The starting design is a nanobody directed at a RelE/ParE family toxin from a Peptococcus type II toxin-antitoxin system. All structures and binding effects described here are computed predictions, not laboratory measurements.

Target sequence: METVLLDDNRQLAQFLKQQRVSQEVFLQRALVRYRDVVRLHPEKIKTVPGAKHKGAMIFEFKLPFEAYRSFRVAFVRQDRQLRIIFASHEIKKKEFTKALKKTALVD

Starting nanobody sequence: QVQLVESGGGLVRTGGSLRLSCAASGSGVRLLVVKWYRQAPGLQREWIATILTDGEVKYASSVEGRFTGSRENEETVYLYLNNLEPEDTAVYYCEVWLFEDFRRYWGQGTQVTVSS

Modelled complex:
């Protein structure tokens, strides 16, 4: 099973602070969702077209977080490690992609 | 380009057995969920088994007890067909998602023919 971690970057840190969510809770929830999706519904993981992070393909999935909110989460993969680089309340894929592409995280 | 290859089909008599395999071309390409389907002439494709990433297998009622799915490793899965009947005659397909891009791929199929 892949190791999942949060990238050390300003965009992700600011998002978590704004959402009042600890890194530990966010990571735990993302891991559980990722494992469910990969095991049963891999079609729910999408590529972010036309975008790479330090040469790596960017993937994304929707993360139901609480009854009243959900996020989208972007990650890259290397070997058995999944690194979350970005997250947003924008659950519409086109708007999420647009927001991500405005950051320095995209090559 | 990644290609899926089903193999192991053939002609067998009623009561016989076959082992089908589904493997991606190119070493190091890893399979996530694998689903097996079959299609007899003039019919819709029928789901028969799903092999999950942890090796758990779910079966259609029509084949449960006779067919056994297994994951050999991250690159290859098998479907063992036992106690075959003429009604099992079909082209068998695997549908897989790949770990590397999370996209779905179909194989071209392998023919299974069961004679009386």
């Amino acid at each position: 099973m892949e190791t999942v971690l949060l990238d050390d970057n300003r965009q992700l840190a600011q998002f978590l602070k704004q959402q009042r969510v600890s890194q530990e809770v966010f990571l735990q929830r993302a891991l559980v969702r990722y494992r469910d999706v990969v095991r049963l519904h891999p079609e729910k993981i999408k590529t972010v077209p036309g975008a790479k992070h330090k040469g790596a393909m960017i993937f994304e999935f929707k993360l139901p977080f609480e009854a009243y909110r959900s996020f989208r989460v972007a990650f890259v993969r290397q070997d058995r490690q999944l690194r979350i680089i970005f997250a947003s309340h924008e659950i519409k894929k086109k708007e999420f992609t647009k927001a991500l592409k405005k950051t320095a995280l995209v090559d | 380009q990644v290609q899926l290859v089903e193999s192991g089909g053939g002609l067998v008599r009623t009561g016989g057995s076959l082992r089908l395999s589904c493997a991606a071309s190119g070493s190091g390409v890893r399979l996530l969920v694998v689903k097996w389907y079959r299609q007899a002439p003039g019919l819709q494709r029928e789901w028969i088994a799903t092999i999950l990433t942890d090796g758990e297998v779910k079966y259609a009622s029509s084949v449960e007890g006779r067919f056994t799915g297994s994951r050999e490793n991250e690159e290859t899965v098998y479907l063992y067909l036992n106690n075959l009947e003429p009604e099992d005659t079909a082209v068998y397909y695997c549908e897989v998602w790949l770990f590397e891009d999370f996209r779905r791929y179909w194989g071209q199929g392998t023919q299974v023919t069961v004679s009386s």

Numbering is sequential along each chain and follows no antibody scheme. In the binder's CDR3, Phe102 sits among target Tyr34, Ile45, Phe59, Phe75 and Arg77, while binder Trp97 and Phe99 cover the nearby surface. In CDR2, Leu52 rests against target Arg39 and Leu40, and binder Asp54 and Glu56 each form a salt bridge with that arginine.

## Aspartate 101 to asparagine

Changing binder aspartate 101 to asparagine has a neutral predicted effect, so the starting design remains the current lead. Both side chains only graze target Thr47 and Phe59, suggesting that this CDR3 charge matters little.

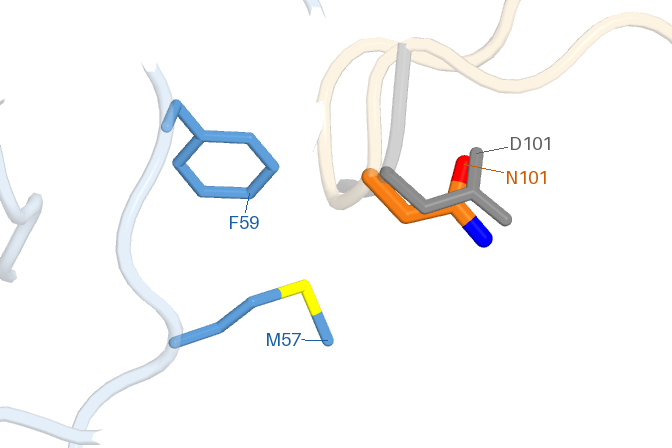
Aspartate 101 to asparagine, with the old side chain gray, the new one orange, and target Met57 and Phe59 blue. Only one of the repeated predictions is pictured each time, with dashes for its possible hydrogen bonds; the text goes by what most predictions agree on, which may be fewer bonds.

## Phenylalanine 102 to glutamine

The phenylalanine 102 to glutamine mutant is far inferior by the score. It cannot be placed reliably on the target, probably because a polar amide is a poor substitute for a ring in this largely hydrophobic pocket.

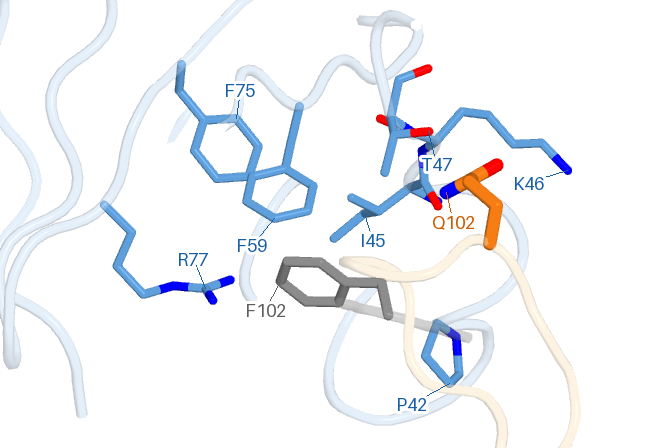
Phenylalanine 102 to glutamine, overlaid on the earlier pose with target Ile45, Phe59, Phe75 and Arg77.

## Phenylalanine 102 to tryptophan

For phenylalanine 102 to tryptophan, the predicted effect is negative. The binding mode is again uncertain. Aromatic character alone seems insufficient, and the fused rings may be too bulky for the pocket.

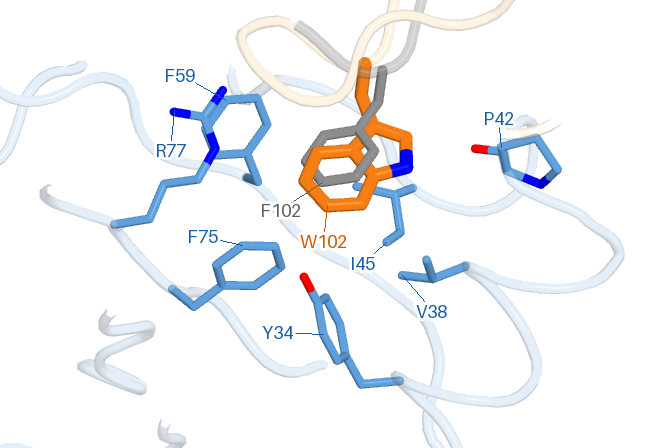
Phenylalanine 102 to tryptophan, with target Tyr34, Ile45, Phe59 and Phe75.

## Edits at 30 and 56

Arginine 30 to isoleucine, combined with glutamate 56 to serine, leaves the score about level and is not kept. In CDR1, Ile30 replaces a like-charge encounter with target Arg80 by packing, while binder Ser56 gives up the salt bridge to target Arg39. The effects may cancel, or both may be small.

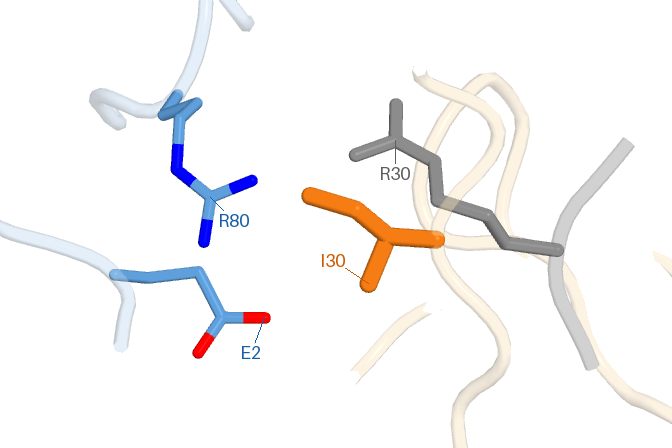
Arginine 30 to isoleucine, with target Glu2 and Arg80.

## Leucine 52 to asparagine

The predicted effect of leucine 52 to asparagine is strongly negative. Leucine lies against target Arg39 and Leu40, whereas the mutant has no dependable pose. A small neutral amide may sacrifice that packing without offering anything in return.

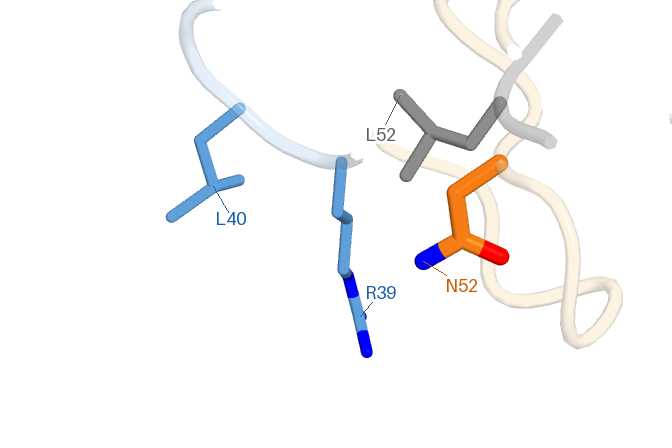
Leucine 52 to asparagine, with target Arg39 and Leu40.

## Phenylalanine 99 to leucine

Phenylalanine 99 to leucine roughly ties with the current lead, which stays. Contact with target Glu2 is lost, but packing against target Arg77 persists, as does a backbone hydrogen bond to it that needs no ring.

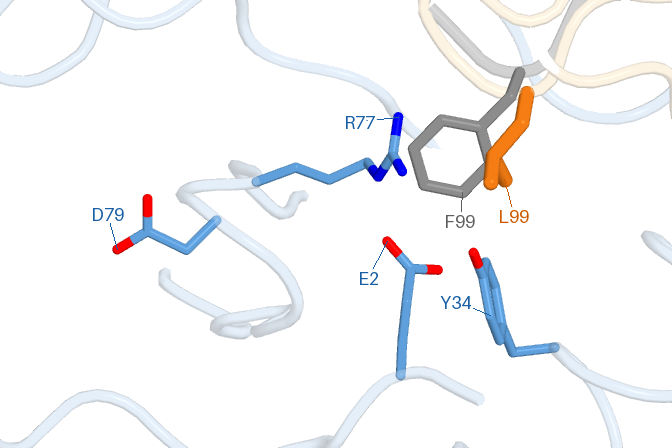
Phenylalanine 99 to leucine, with target Glu2, Arg77 and Asp79.

## Edits at 97 and 99

A mutant pairing tryptophan 97 to methionine with phenylalanine 99 to tryptophan is inferior by the score. Met97 still touches target Pro42 and Glu43, and binder Trp99 adds target Val38. However, binder Leu52 and Phe102 lose touch with target Leu40 and Phe75, respectively. The interface may have shifted, though neither edit can be blamed alone.

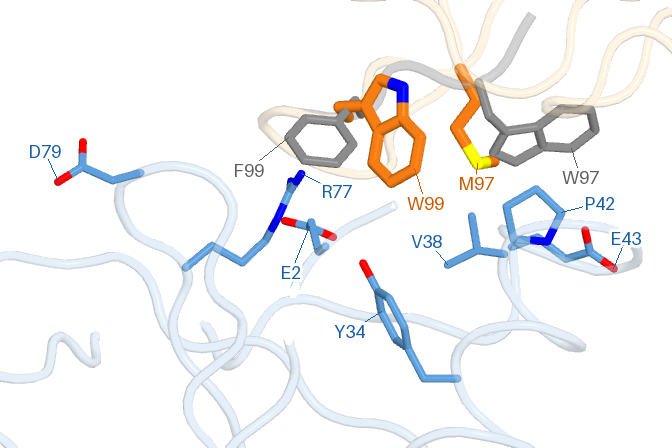
Tryptophan 97 to methionine and phenylalanine 99 to tryptophan, with target Val38, Pro42, Glu43 and Arg77.

## Leucine 52 to phenylalanine

With leucine 52 to phenylalanine, the predicted effect is neutral and the current lead is unchanged. The ring keeps contact with target Leu40 but not Arg39, so another hydrophobic side chain appears to serve about as well.

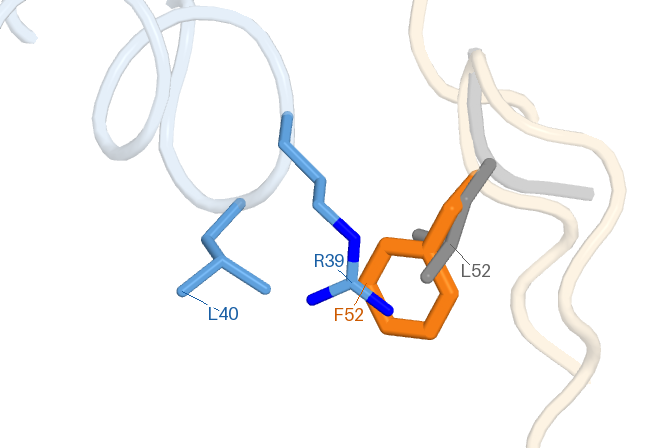
Leucine 52 to phenylalanine, with target Arg39 and Leu40.

## Aspartate 54 to tyrosine

The aspartate 54 to tyrosine mutant is superior by the score and becomes the current lead. The salt bridge to target Arg39 disappears, but the ring lies against both that arginine and target Met1. Binder Thr53 gains a hydrogen bond to the backbone of target Val38, and binder Leu32 reaches target Pro42. Broader packing plausibly outweighs the lost charge pair.

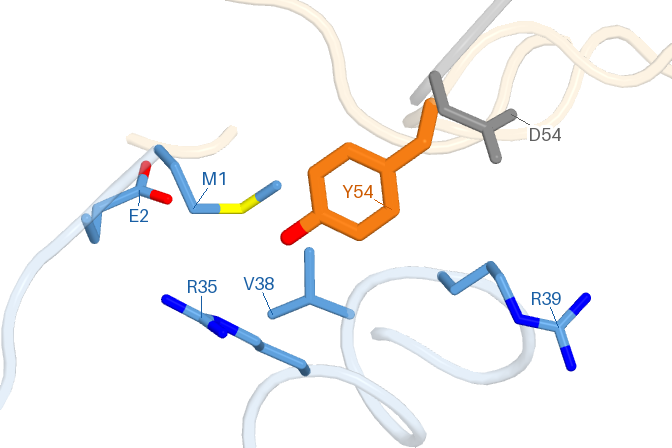
Aspartate 54 to tyrosine, with target Met1, Glu2, Val38 and Arg39.

## Phenylalanine 99 to tryptophan

Made alone, phenylalanine 99 to tryptophan has a positive predicted effect and is carried forward. Trp99 keeps the contact with target Glu2 and the backbone bond to target Arg77. Its larger ring trades packing on that arginine for target Val38, which binder Thr53 relinquishes. This casts suspicion on Met97 in the earlier pair, although the background now includes Tyr54.

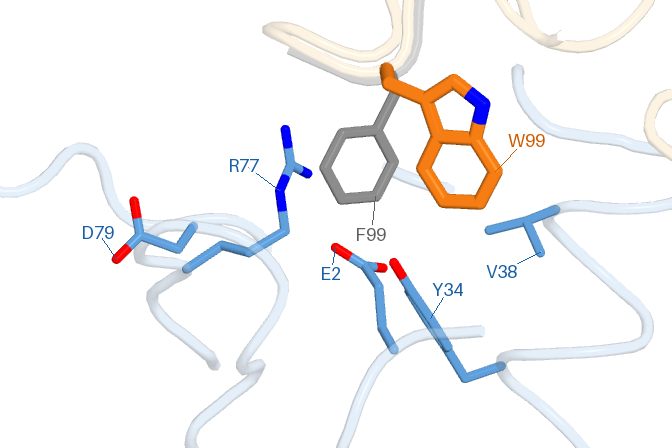
Phenylalanine 99 to tryptophan, with target Glu2, Val38 and Arg77.

## Aspartate at 52, tyrosine at 102

Together, leucine 52 to aspartate and phenylalanine 102 to tyrosine give a mutant that is superior by the score, and both enter the current lead. Asp52 forms a salt bridge with target Arg39, which neutral asparagine cannot do, and still touches target Leu40. Binder Tyr102 retains the pocket contacts, adds target Val38 and Pro42, and hydrogen bonds to target Tyr34 and Arg77.

Binder Thr53 and Tyr54 also gain hydrogen bonds, to target Arg39 and Glu2 respectively. Meanwhile binder Glu56 loses its salt bridge, and binder Leu32 and Trp99 leave target Val38. The new polar pairings probably help, but the credit cannot be divided between the edits.

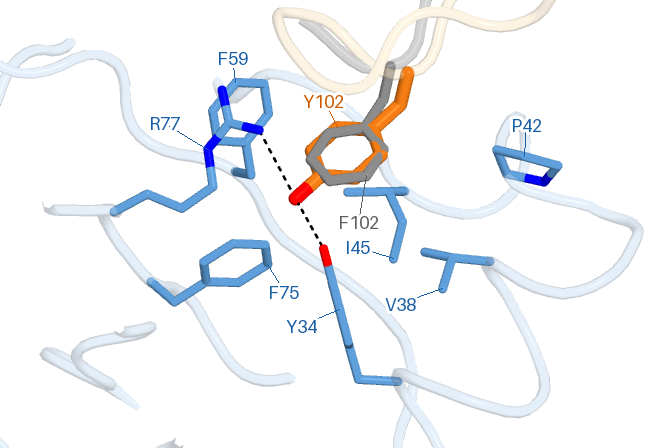
Phenylalanine 102 to tyrosine, with target Tyr34, Val38, Pro42 and Arg77.

## Glutamate 100 to tyrosine

Glutamate 100 to tyrosine proves inferior by the score. This CDR3 position keeps its backbone hydrogen bond to target Arg77, and the ring adds no packing. The cost may be indirect, since binder Tyr54 loses its contacts with target Glu2 and Arg35.

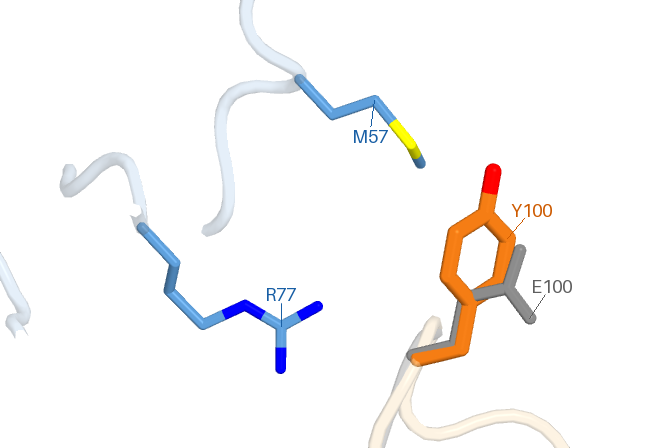
Glutamate 100 to tyrosine, with target Met57 and Arg77.

## Glutamate 100 to lysine

The score hardly moves for glutamate 100 to lysine, and the edit is not retained. The backbone bond to target Arg77 survives charge reversal, suggesting that the main chain does the work here.

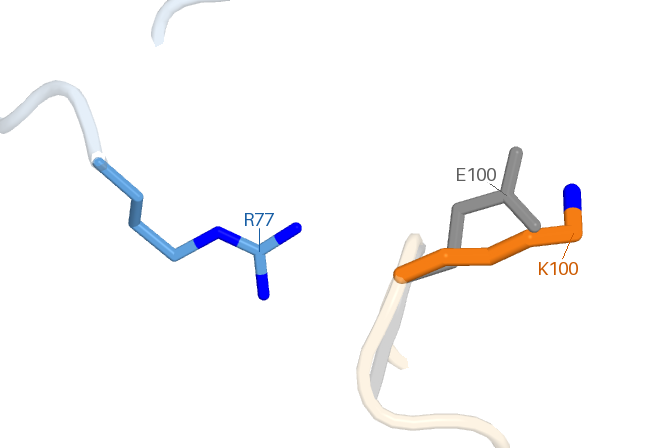
Glutamate 100 to lysine, with target Arg77.

## Tyrosine 102 to tryptophan

Tyrosine 102 to tryptophan has a strongly negative predicted effect. No trustworthy pose emerges. Tryptophan lacks the hydroxyl suited to target Tyr34 and Arg77 and, as before, may overfill the pocket.

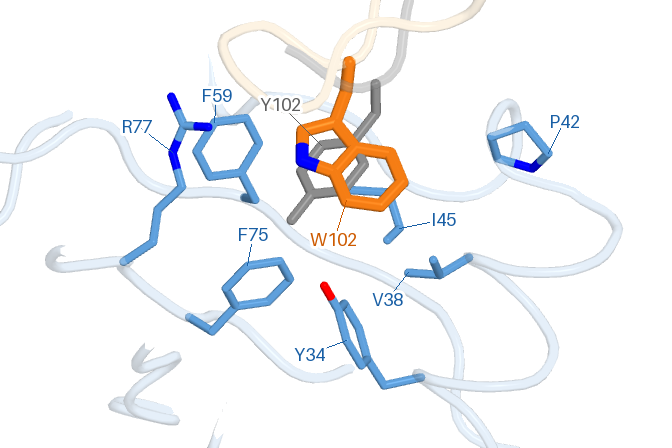
Tyrosine 102 to tryptophan, with target Tyr34, Phe59, Phe75 and Arg77.

## Tryptophan 99 to asparagine

By the score, tryptophan 99 to asparagine is inferior to the current lead. Both interactions with target Arg77 remain, but the ring's contact with target Asp79 goes, along with hydrogen bonds from binder Thr53 and Tyr54. A larger, less polar side chain may help seat the wider interface.

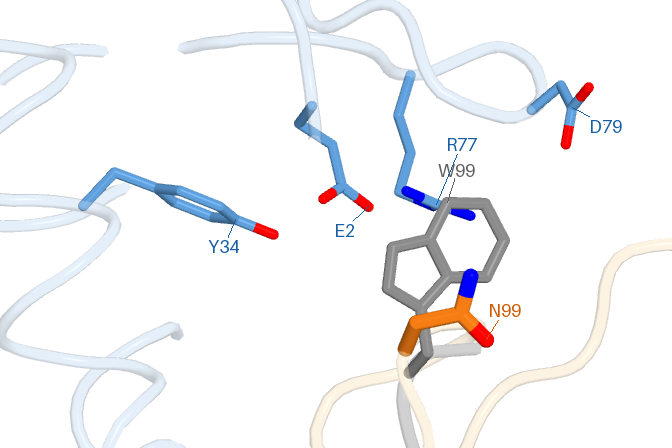
Tryptophan 99 to asparagine, with target Glu2, Arg77 and Asp79.

## Tyrosine at 52, histidine at 102

Combining aspartate 52 to tyrosine with tyrosine 102 to histidine yields a mutant far inferior by the score. Its placement is too uncertain to assign contacts. Removing the charge that pairs with target Arg39 and putting a smaller, more polar ring in the pocket could both contribute.

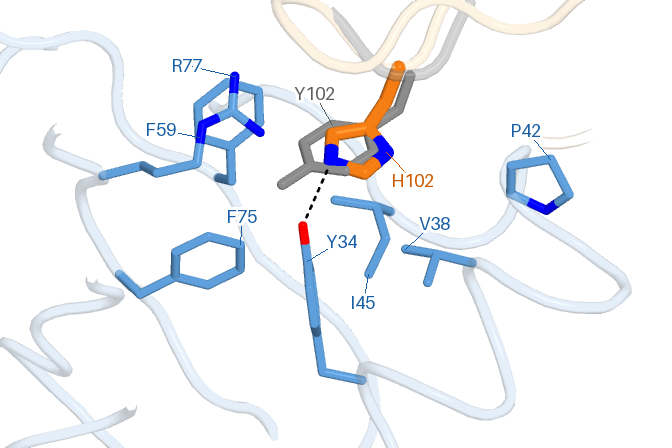
Tyrosine 102 to histidine, with target Tyr34, Ile45, Phe59 and Arg77.

## Tyrosine at 52, phenylalanine at 102

When aspartate 52 to tyrosine accompanies tyrosine 102 to phenylalanine, the predicted effect is negative. Tyr52 touches only target Leu40, leaving binder Glu56 to pair with target Arg39. Binder Phe102 occupies the pocket without hydrogen bonds, and binder Tyr54 loses target Glu2 and Arg35. Because the preceding mutant also carries Tyr52, the milder loss here favors phenylalanine over histidine at 102.

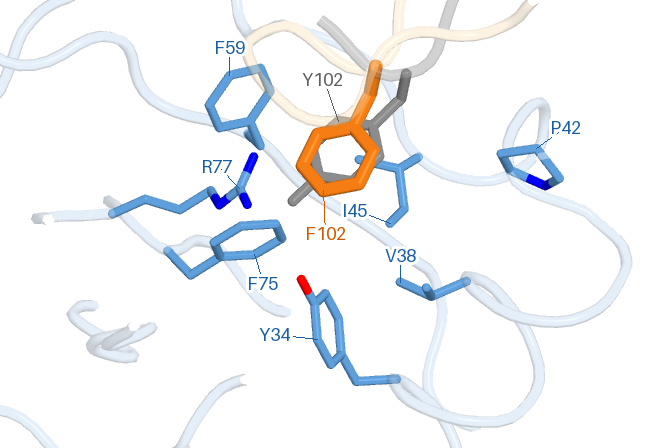
Tyrosine 102 to phenylalanine, with target Tyr34, Phe59, Phe75 and Arg77.

## Tryptophan 97 to isoleucine

A large negative predicted effect follows from tryptophan 97 to isoleucine. Ile97 still meets target Pro42 but cannot supply the hydrogen bond to target Glu43. Binder Val33 and Asp52 lose target Leu40, and binder Leu32 shifts from target Pro42 to Val38. A new salt bridge from binder Arg104 to target Glu43 does not compensate, so the indole's shape and hydrogen bond may both matter.

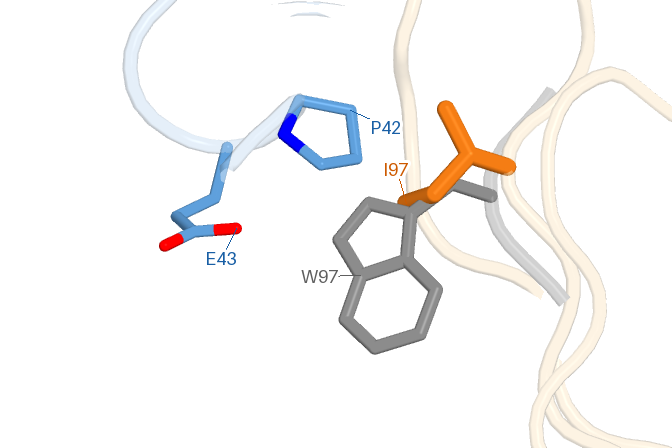
Tryptophan 97 to isoleucine, with target Pro42 and Glu43.

## The resulting design

The best design overall carries leucine 52 to aspartate, aspartate 54 to tyrosine, phenylalanine 99 to tryptophan and phenylalanine 102 to tyrosine. It is far superior to the start by the score, and its interface is predicted with confidence.

Final nanobody sequence: QVQLVESGGGLVRTGGSLRLSCAASGSGVRLLVVKWYRQAPGLQREWIATIDTYGEVKYASSVEGRFTGSRENEETVYLYLNNLEPEDTAVYYCEVWLWEDYRRYWGQGTQVTVSS

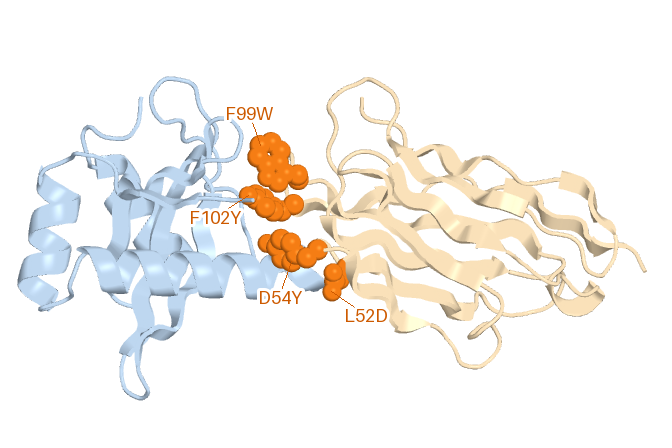
The final complex, with the target pale blue, the binder pale orange and side chains that differ from the start as orange spheres.

The predictions favor an interface carried by CDR3 and CDR2. In CDR3, position 102 calls for a six-membered aromatic ring in the target's hydrophobic pocket, with tyrosine also bonding to target Tyr34 and Arg77. Tryptophan is preferred at 97, over target Pro42 and Glu43, and at 99, where the loop's backbone engages target Arg77. In CDR2, target Arg39 is best matched by tyrosine at 54 and aspartate at 52, although that aspartate is tested only alongside Tyr102 and leucine or phenylalanine is tolerated there. Charge at binder positions 100 and 101 appears unimportant. The predictions argue against glutamine, histidine or tryptophan at 102, asparagine at 52 or 99, tyrosine at 100, and giving up the indole at 97.